# Fitting a minibinder to an Atlauavirus virion structural protein

The target is a virion structural protein from Atlauavirus, or possibly one domain of it: MKTFRYSSTDLNQGMANLLISLEHGVASDRVQVNPIEVGTPVVSYVTDTTRRGTHVIVGFARGTTTEANPWGTEGLKTVYQVAWVAEAVRFIPEAVVPIVSTTRANEEMAQALMVAALAPRY

The starting design is a minibinder of 63 residues: MTKREHLEASRDFIRRAARRHPRARRALELFAEGAERQIEAVEDGVPVDISPLIDEALALLDR

Folding the sequences together gives this model.
Amino acid sequence: MKTFRYSSTDLNQGMANLLISLEHGVASDRVQVNPIEVGTPVVSYVTDTTRRGTHVIVGFARGTTTEANPWGTEGLKTVYQVAWVAEAVRFIPEAVVPIVSTTRANEEMAQALMVAALAPRY
Amino acid sequence: MTKREHLEASRDFIRRAARRHPRARRALELFAEGAERQIEAVEDGVPVDISPLIDEALALLDR
């Protein structure tokens, strides 16, 4: 599973990044993108400290691409290509999946977010 | 970098993204409006809750 946690200190920026990922079928990484196995689960999310929960999208990897990003901030970027599950951005309350801040707990949080986002909710 | 300067940079980035992503433009413009309202809140000293703008933007995506 591959996870991407966007900034929660600027929720507008974090949500914008999440939406761009959803609309373009990509997930951004910081600097380097390693080869990824097709079908690897991908979870991208933003924590919302005002509403006490997490906005999440879930998909699976289709590969990587390196594109000229003439509309981005700088140069070429290598990104993960992702087929997002057809649902919109889902909000998962803190009571359902606790918000954690440590990098060691991020994988467990992301797995729980994936399960919660994919589960039928009535 | 000041809080205002961070918000201005975020607003400008989001507005640029909105021009590049026509299908998501309206939702991205709402996030940029959120940043703009927070800039005004810093200037005016009046708190602002941007949750309604986030909800509106996400509702557009569910269509």

The site centres on a target helix running from about Leu11 to His24. Its middle presents a nonpolar face made of Met15, Ala16, Leu19 and Ile20, with polar residues toward either end: Asp10, Asn12 and Gln13 at one, Glu23 and His24 at the other. Target loops carrying Arg51, Gly72 and Val89 border this face.

The binder has three helices. Helix 2 lies along the target helix, while helix 1 covers the side toward the target's Gly72 and helix 3 the side toward its Arg51 and Val89.

Each round makes one mutation in the incumbent, the best design so far, and compares the two. All the structures are predictions, and every change in binding is a computer model's assessment of them rather than a measurement.

## The target helix and its flanking loops

Round 1 makes Ala17→Tyr in binder helix 1, which is predicted to weaken binding. The alanine only grazes the target's Ile20, and with tyrosine in its place the binder cannot be positioned with confidence. There are thus no reliable new contacts to read, although a reasonable inference is that the ring is too large for the space between Ile20 and the neighbouring target loop. The starting design remains the incumbent.

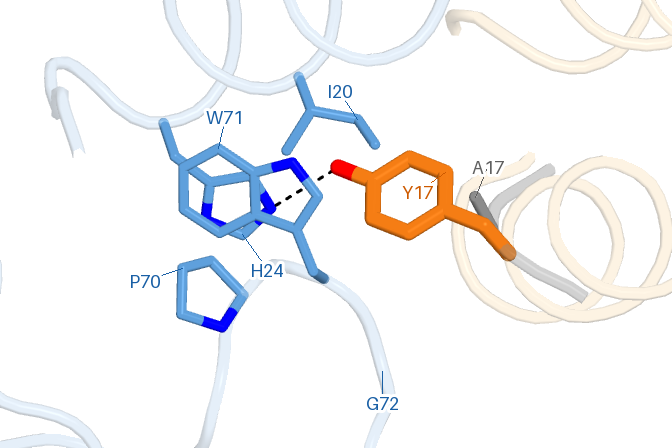
Ala17→Tyr beside target Ile20, His24 and Pro70 to Gly72, with the old side chain in gray, the new one in orange and the target's residues in blue. Dashes in these pictures mark polar contacts in a single prediction; some don't hold up in repeat predictions, and the text doesn't count them.

Round 2 tries Phe31→Leu in binder helix 2, and the modelled interface improves greatly. Phenylalanine rests against the target's Met15, Ala16 and Leu19, whereas leucine keeps only Met15 and Ala16. The binder's Ala24 and Leu28 also leave target Leu19, and Leu28 picks up target Ile20.

Leucine is still hydrophobic, but it is smaller and has no rigid ring, so it may let the two helices settle together more comfortably. Notice that a design can lose contacts and still come out ahead. This variant becomes the incumbent.

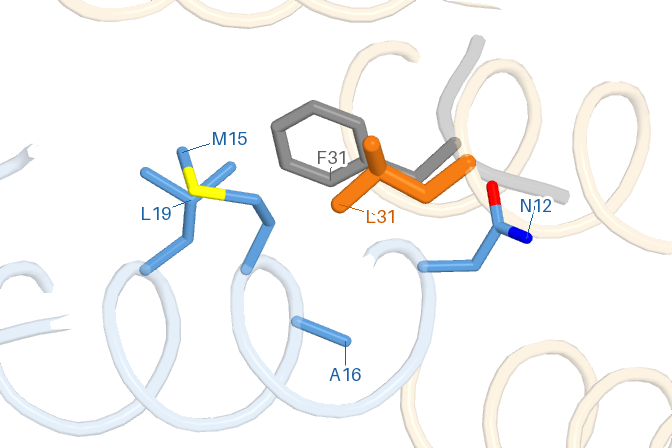
Phe31→Leu with target Asn12, Met15, Ala16 and Leu19.

In round 3, Leu58→Phe in binder helix 3 scores about level with the incumbent. Leucine touches the target's Met15 and Val89, and phenylalanine extends that reach to Leu18, Leu19 and Leu22. Elsewhere, binder Ala27 and Leu28 meet target Leu19 and binder Leu61 meets target Glu23, while binder His21 parts from target His24. The contacts do not explain why this wider footprint brings no benefit. The incumbent keeps Leu58.

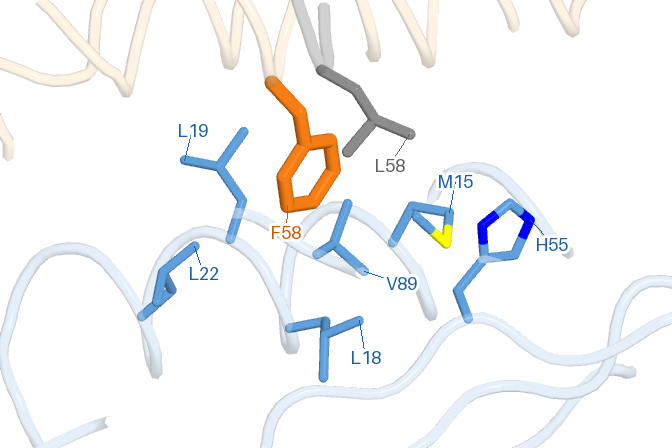
Leu58→Phe among target Met15, Leu18, Leu19, Leu22 and Val89.

Round 4 brings Asp55→Glu, also in binder helix 3, and it scores below the incumbent. Aspartate forms a salt bridge with the target's Arg51. Glutamate preserves the bridge and also lies against the arginine, so no lost contact accounts for the drop. One possibility is that the longer, more flexible side chain costs more to hold still for the same pairing of charges. Asp55 stays.

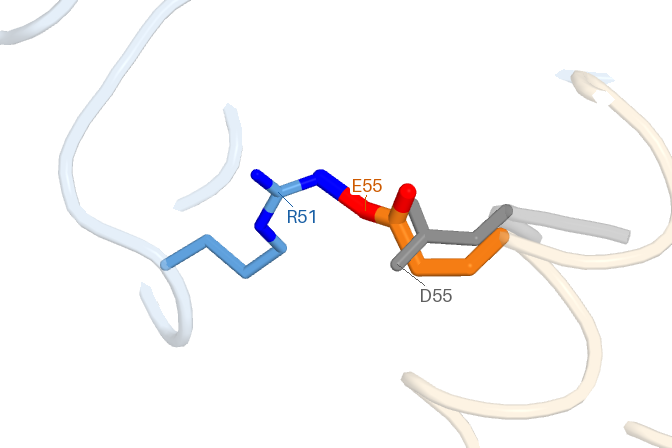
Asp55→Glu opposite target Arg51.

## The target's surface from Asp10 to Ile20

Round 5 places Ile14→Phe in binder helix 1, and the modelled interface deteriorates sharply. Isoleucine sits against Asn12 and Ala16 on the target helix. In the variant the binder adopts a different pose, with the phenylalanine against the target's Pro41 and Phe60. These new contacts belong to another arrangement altogether, which suggests that the original one has no room for the ring. The mutation is dropped.

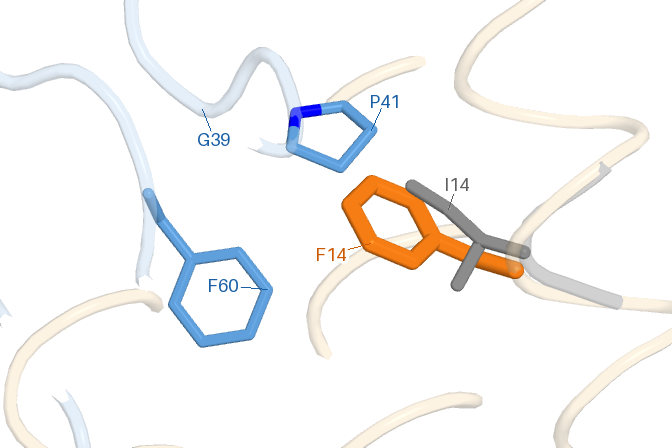
Ile14→Phe with the binders superimposed, near target Gly39, Pro41 and Phe60.

The mutation in round 6, Ala27→Ile in binder helix 2, is predicted to weaken binding severely. Alanine makes only glancing contact with the target's Leu19, and the isoleucine variant has no dependable placement on the target. A light contact need not mean there is a cavity to fill. Isoleucine branches close to the backbone and may crowd this spot, and it also favors a helix less than alanine does. The binder retains Ala27.

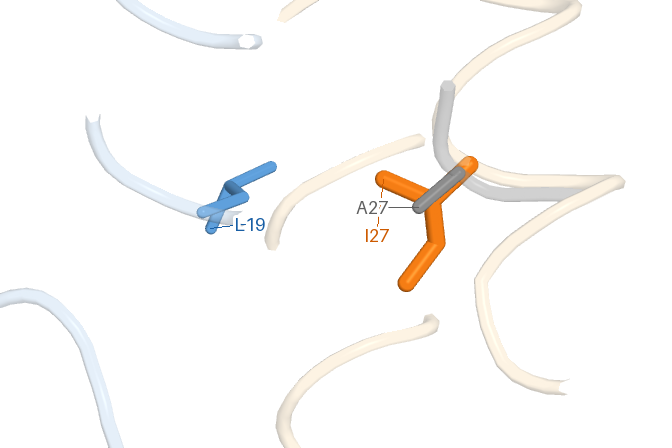
Ala27→Ile next to target Leu19.

Round 7 tests Leu7→Tyr in binder helix 1, leaving predicted binding essentially unchanged. Leucine just brushes the target's Asp10, and tyrosine makes fuller contact with it. Binder Ala17 also closes on target Ile20, but the hydrogen bond from binder Gln38 to target Asn12 disappears. The gains and the loss may cancel, or this position at the rim may simply matter little. The incumbent stands.

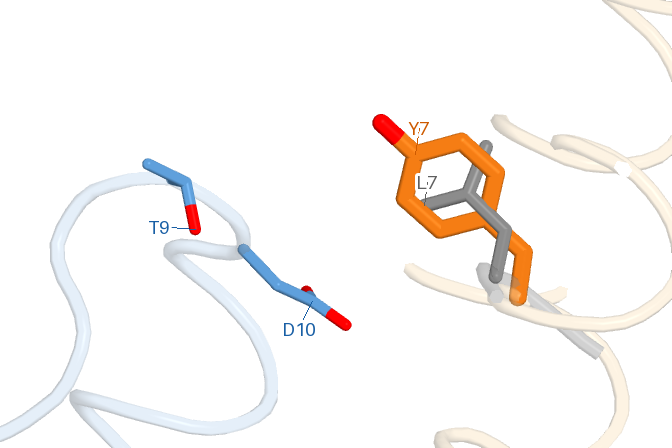
Leu7→Tyr alongside target Thr9 and Asp10.

With Ala35→Lys in binder helix 2, round 8 scores far below the incumbent. The alanine nestles against the target's Asn12, and the two residues also share a hydrogen bond involving the backbone. The lysine variant yields no trustworthy pose. So close an approach probably leaves little room for a long, charged side chain, and Ala35 is kept.

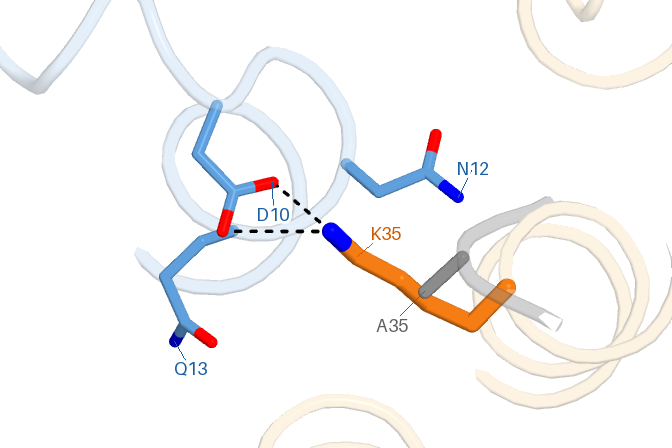
Ala35→Lys with target Asp10, Asn12 and Gln13.

Round 9 makes Leu28→Ala in binder helix 2, and the modelled interface deteriorates greatly. Leucine spans the target's Ala16 and Ile20, one helical turn apart. Once it is trimmed to a methyl group, the binder's position becomes uncertain. The likely cause is lost hydrophobic packing, since alanine is too short to cover the same surface. Leu28 remains.

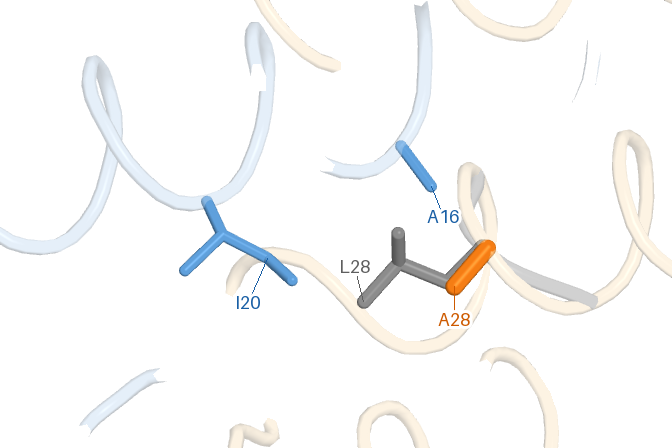
Leu28→Ala, overlaid on the incumbent's pose, with target Ala16 and Ile20.

In round 10, Ser10→Glu in binder helix 1 is predicted to weaken binding by a wide margin. In the incumbent, serine hydrogen-bonds to the target's Asp10 and Gln13. No reliable complex emerges with glutamate. A serine hydroxyl can donate a hydrogen bond to a carboxylate, whereas glutamate would bring extra length and a negative charge up to the target's Asp10. Repulsion and crowding are both plausible, and the serine is retained.

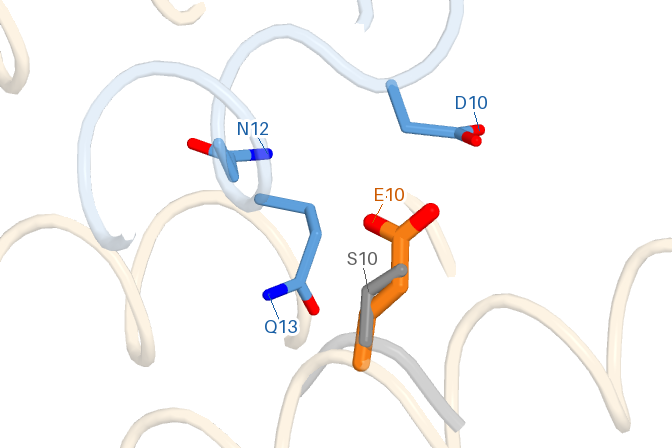
Ser10→Glu facing target Asp10, Asn12 and Gln13.

## Around the target's Arg51 and Met15

Round 11 introduces Ser51→Phe in binder helix 3, which scores far below the incumbent. Serine both touches the target's Arg51 and hydrogen-bonds to it. Phenylalanine spreads across the target's Leu11, Asp48, Thr50 and Arg51, but the hydrogen bond is gone. Most of this patch is polar, so the ring may be screening charged and hydroxyl groups from water without offering them a partner. Ser51 stays.

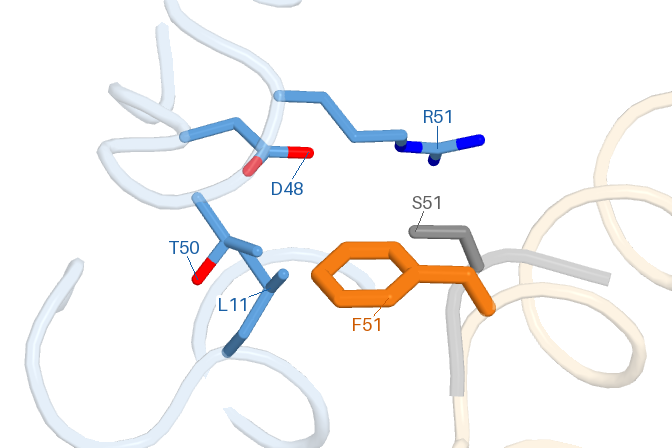
Ser51→Phe among target Leu11, Asp48, Thr50 and Arg51.

Round 12 puts Leu31→Lys into binder helix 2, and predicted binding weakens drastically. Leucine covers the target's Met15 and Ala16 at the centre of the site, while the lysine variant cannot be placed with any certainty. Burying a charge against a nonpolar surface means stripping away its water for little return, which is the probable trouble here. The incumbent keeps Leu31.

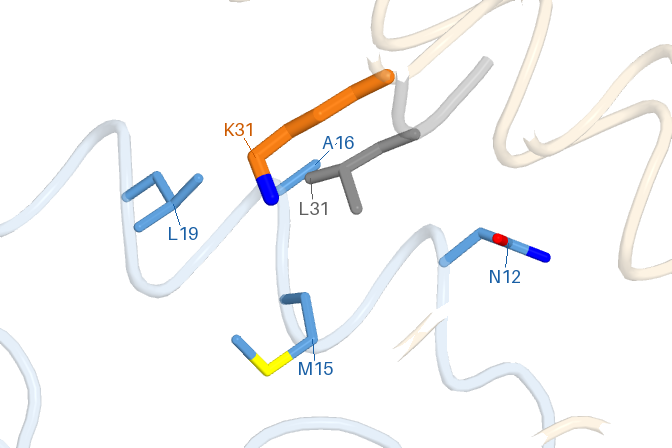
Leu31→Lys, overlaid on the incumbent's pose, with target Asn12, Met15, Ala16 and Leu19.

For round 13 the mutation is Leu58→Gln in binder helix 3, and the modelled interface deteriorates severely. Leucine lies against the target's Met15 and Val89, and with glutamine the binding mode is left unresolved. Glutamine has a broadly similar reach but ends in a polar amide, which may land among those nonpolar side chains with its hydrogen bonds unsatisfied. It is not carried forward.

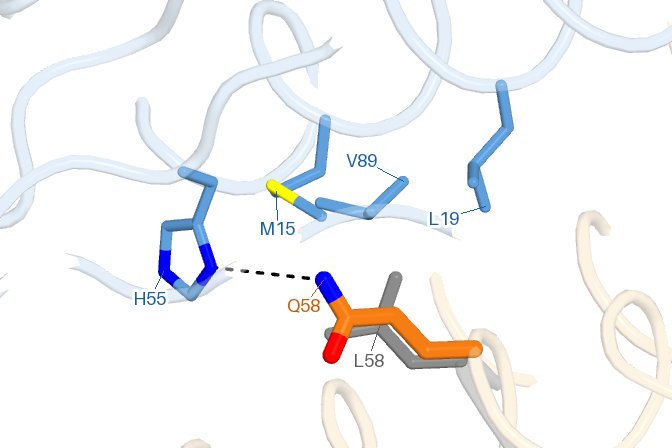
Leu58→Gln near target Met15, Leu19, His55 and Val89.

## The target's Trp71 and Val89 loops and the face between them

Round 14 makes Ala17→Val in binder helix 1, which is predicted to strengthen binding. Where alanine scarcely reaches the target's Ile20, valine fits against Ile20, Trp71 and Gly72. The binder's Arg16 also gains contact with target Thr73. Read alongside the tyrosine of round 1, this suggests a small hollow between the target's helix and loop, with room for a compact hydrophobic group but not a large ring. The new incumbent carries both Val17 and Leu31.

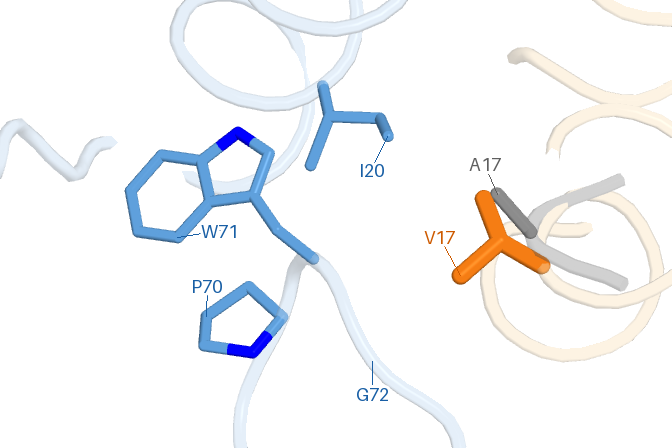
Ala17→Val beside target Ile20, Pro70, Trp71 and Gly72.

In round 15, Leu58→Thr in binder helix 3 scores above the incumbent. Threonine keeps leucine's contact with the target's Val89 and gives up the one with Met15. Binder His6 also loses touch with target Asp10, as does binder Arg16 with target Thr73. These losses do not explain the improvement.

Since phenylalanine makes no real difference here and glutamine fares much worse, neither size nor polarity alone orders the variants. Perhaps the short threonine can offer its methyl group to target Val89 without pushing a polar group as deep as glutamine would. The comparison is imperfect, because only threonine is tested in a binder carrying Val17. Thr58 joins the incumbent.

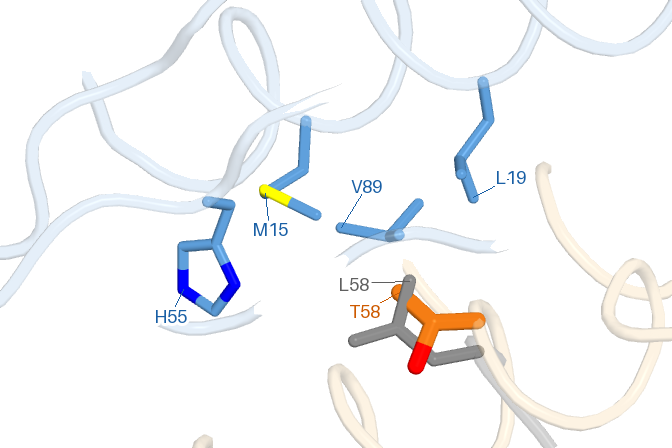
Leu58→Thr with target Met15, Leu19, His55 and Val89.

Round 16 tries Leu31→Arg in binder helix 2, and the modelled interface deteriorates steeply. In place of leucine's packing against the target's Met15 and Ala16, there is no credible pose to inspect. The result echoes that of lysine and supports the inference that a long, positively charged side chain is ill suited to this nonpolar patch. Leu31 is retained.

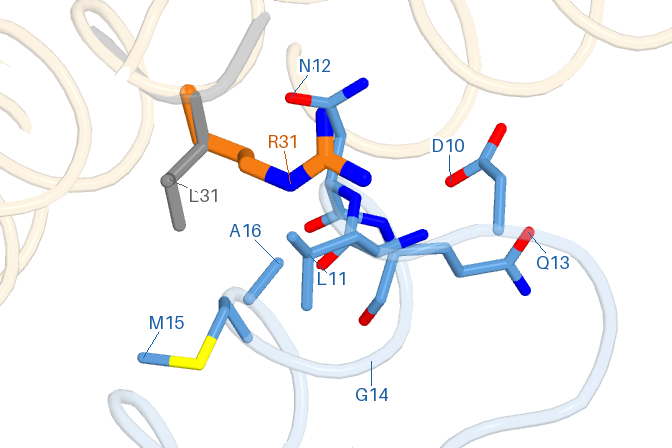
Leu31→Arg, overlaid on the incumbent's pose, with the target stretch from Asp10 to Ala16.

## The whole interface

The best design combines Phe31→Leu, Ala17→Val and Leu58→Thr, and it scores far above the starting design.

Its sequence is: MTKREHLEASRDFIRRVARRHPRARRALELLAEGAERQIEAVEDGVPVDISPLIDEATALLDR

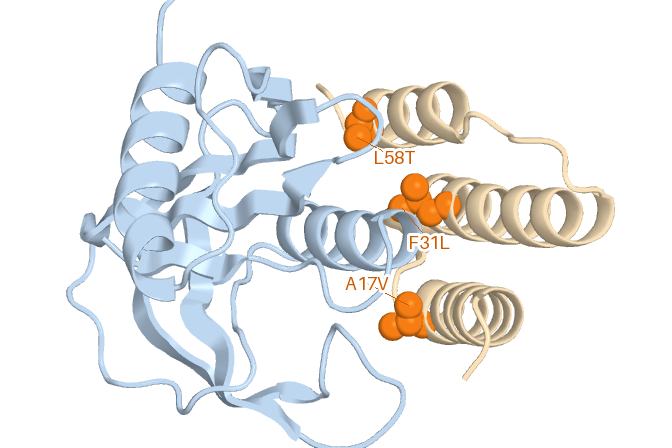
The whole final complex, with the target in pale blue, the binder in pale orange and the changed side chains Val17, Leu31 and Thr58 as orange spheres.

At the centre of the site, the predictions favor medium-sized aliphatic side chains. Binder Ile14, Leu28 and Leu31 converge on the target's Ala16, with Leu31 also covering target Met15 and Leu28 reaching target Ile20. Phenylalanine at binder position 14 or 31, a positive charge at 31 and shortening to alanine at 28 are all strongly disfavored. Binder Ile54 and Leu61 extend this nonpolar surface in the model, though neither is varied.

Beside the centre, compact side chains are preferred: valine at binder position 17 against the target's Ile20 and Trp71, threonine at 58 against its Val89, and alanine at 27 and 35. The predictions argue against tyrosine at 17, glutamine at 58, isoleucine at 27 and lysine at 35.

At the polar edges, they favor short, chemically matched partners, with binder Ser10 bonding to the target's Asp10 and Gln13, and binder Ser51 and Asp55 holding its Arg51. Glutamate at binder position 10 or 55 and phenylalanine at 51 are best avoided. No newly introduced aromatic ring improves predicted binding, so across this site the models favor close fit and matching chemistry over added bulk.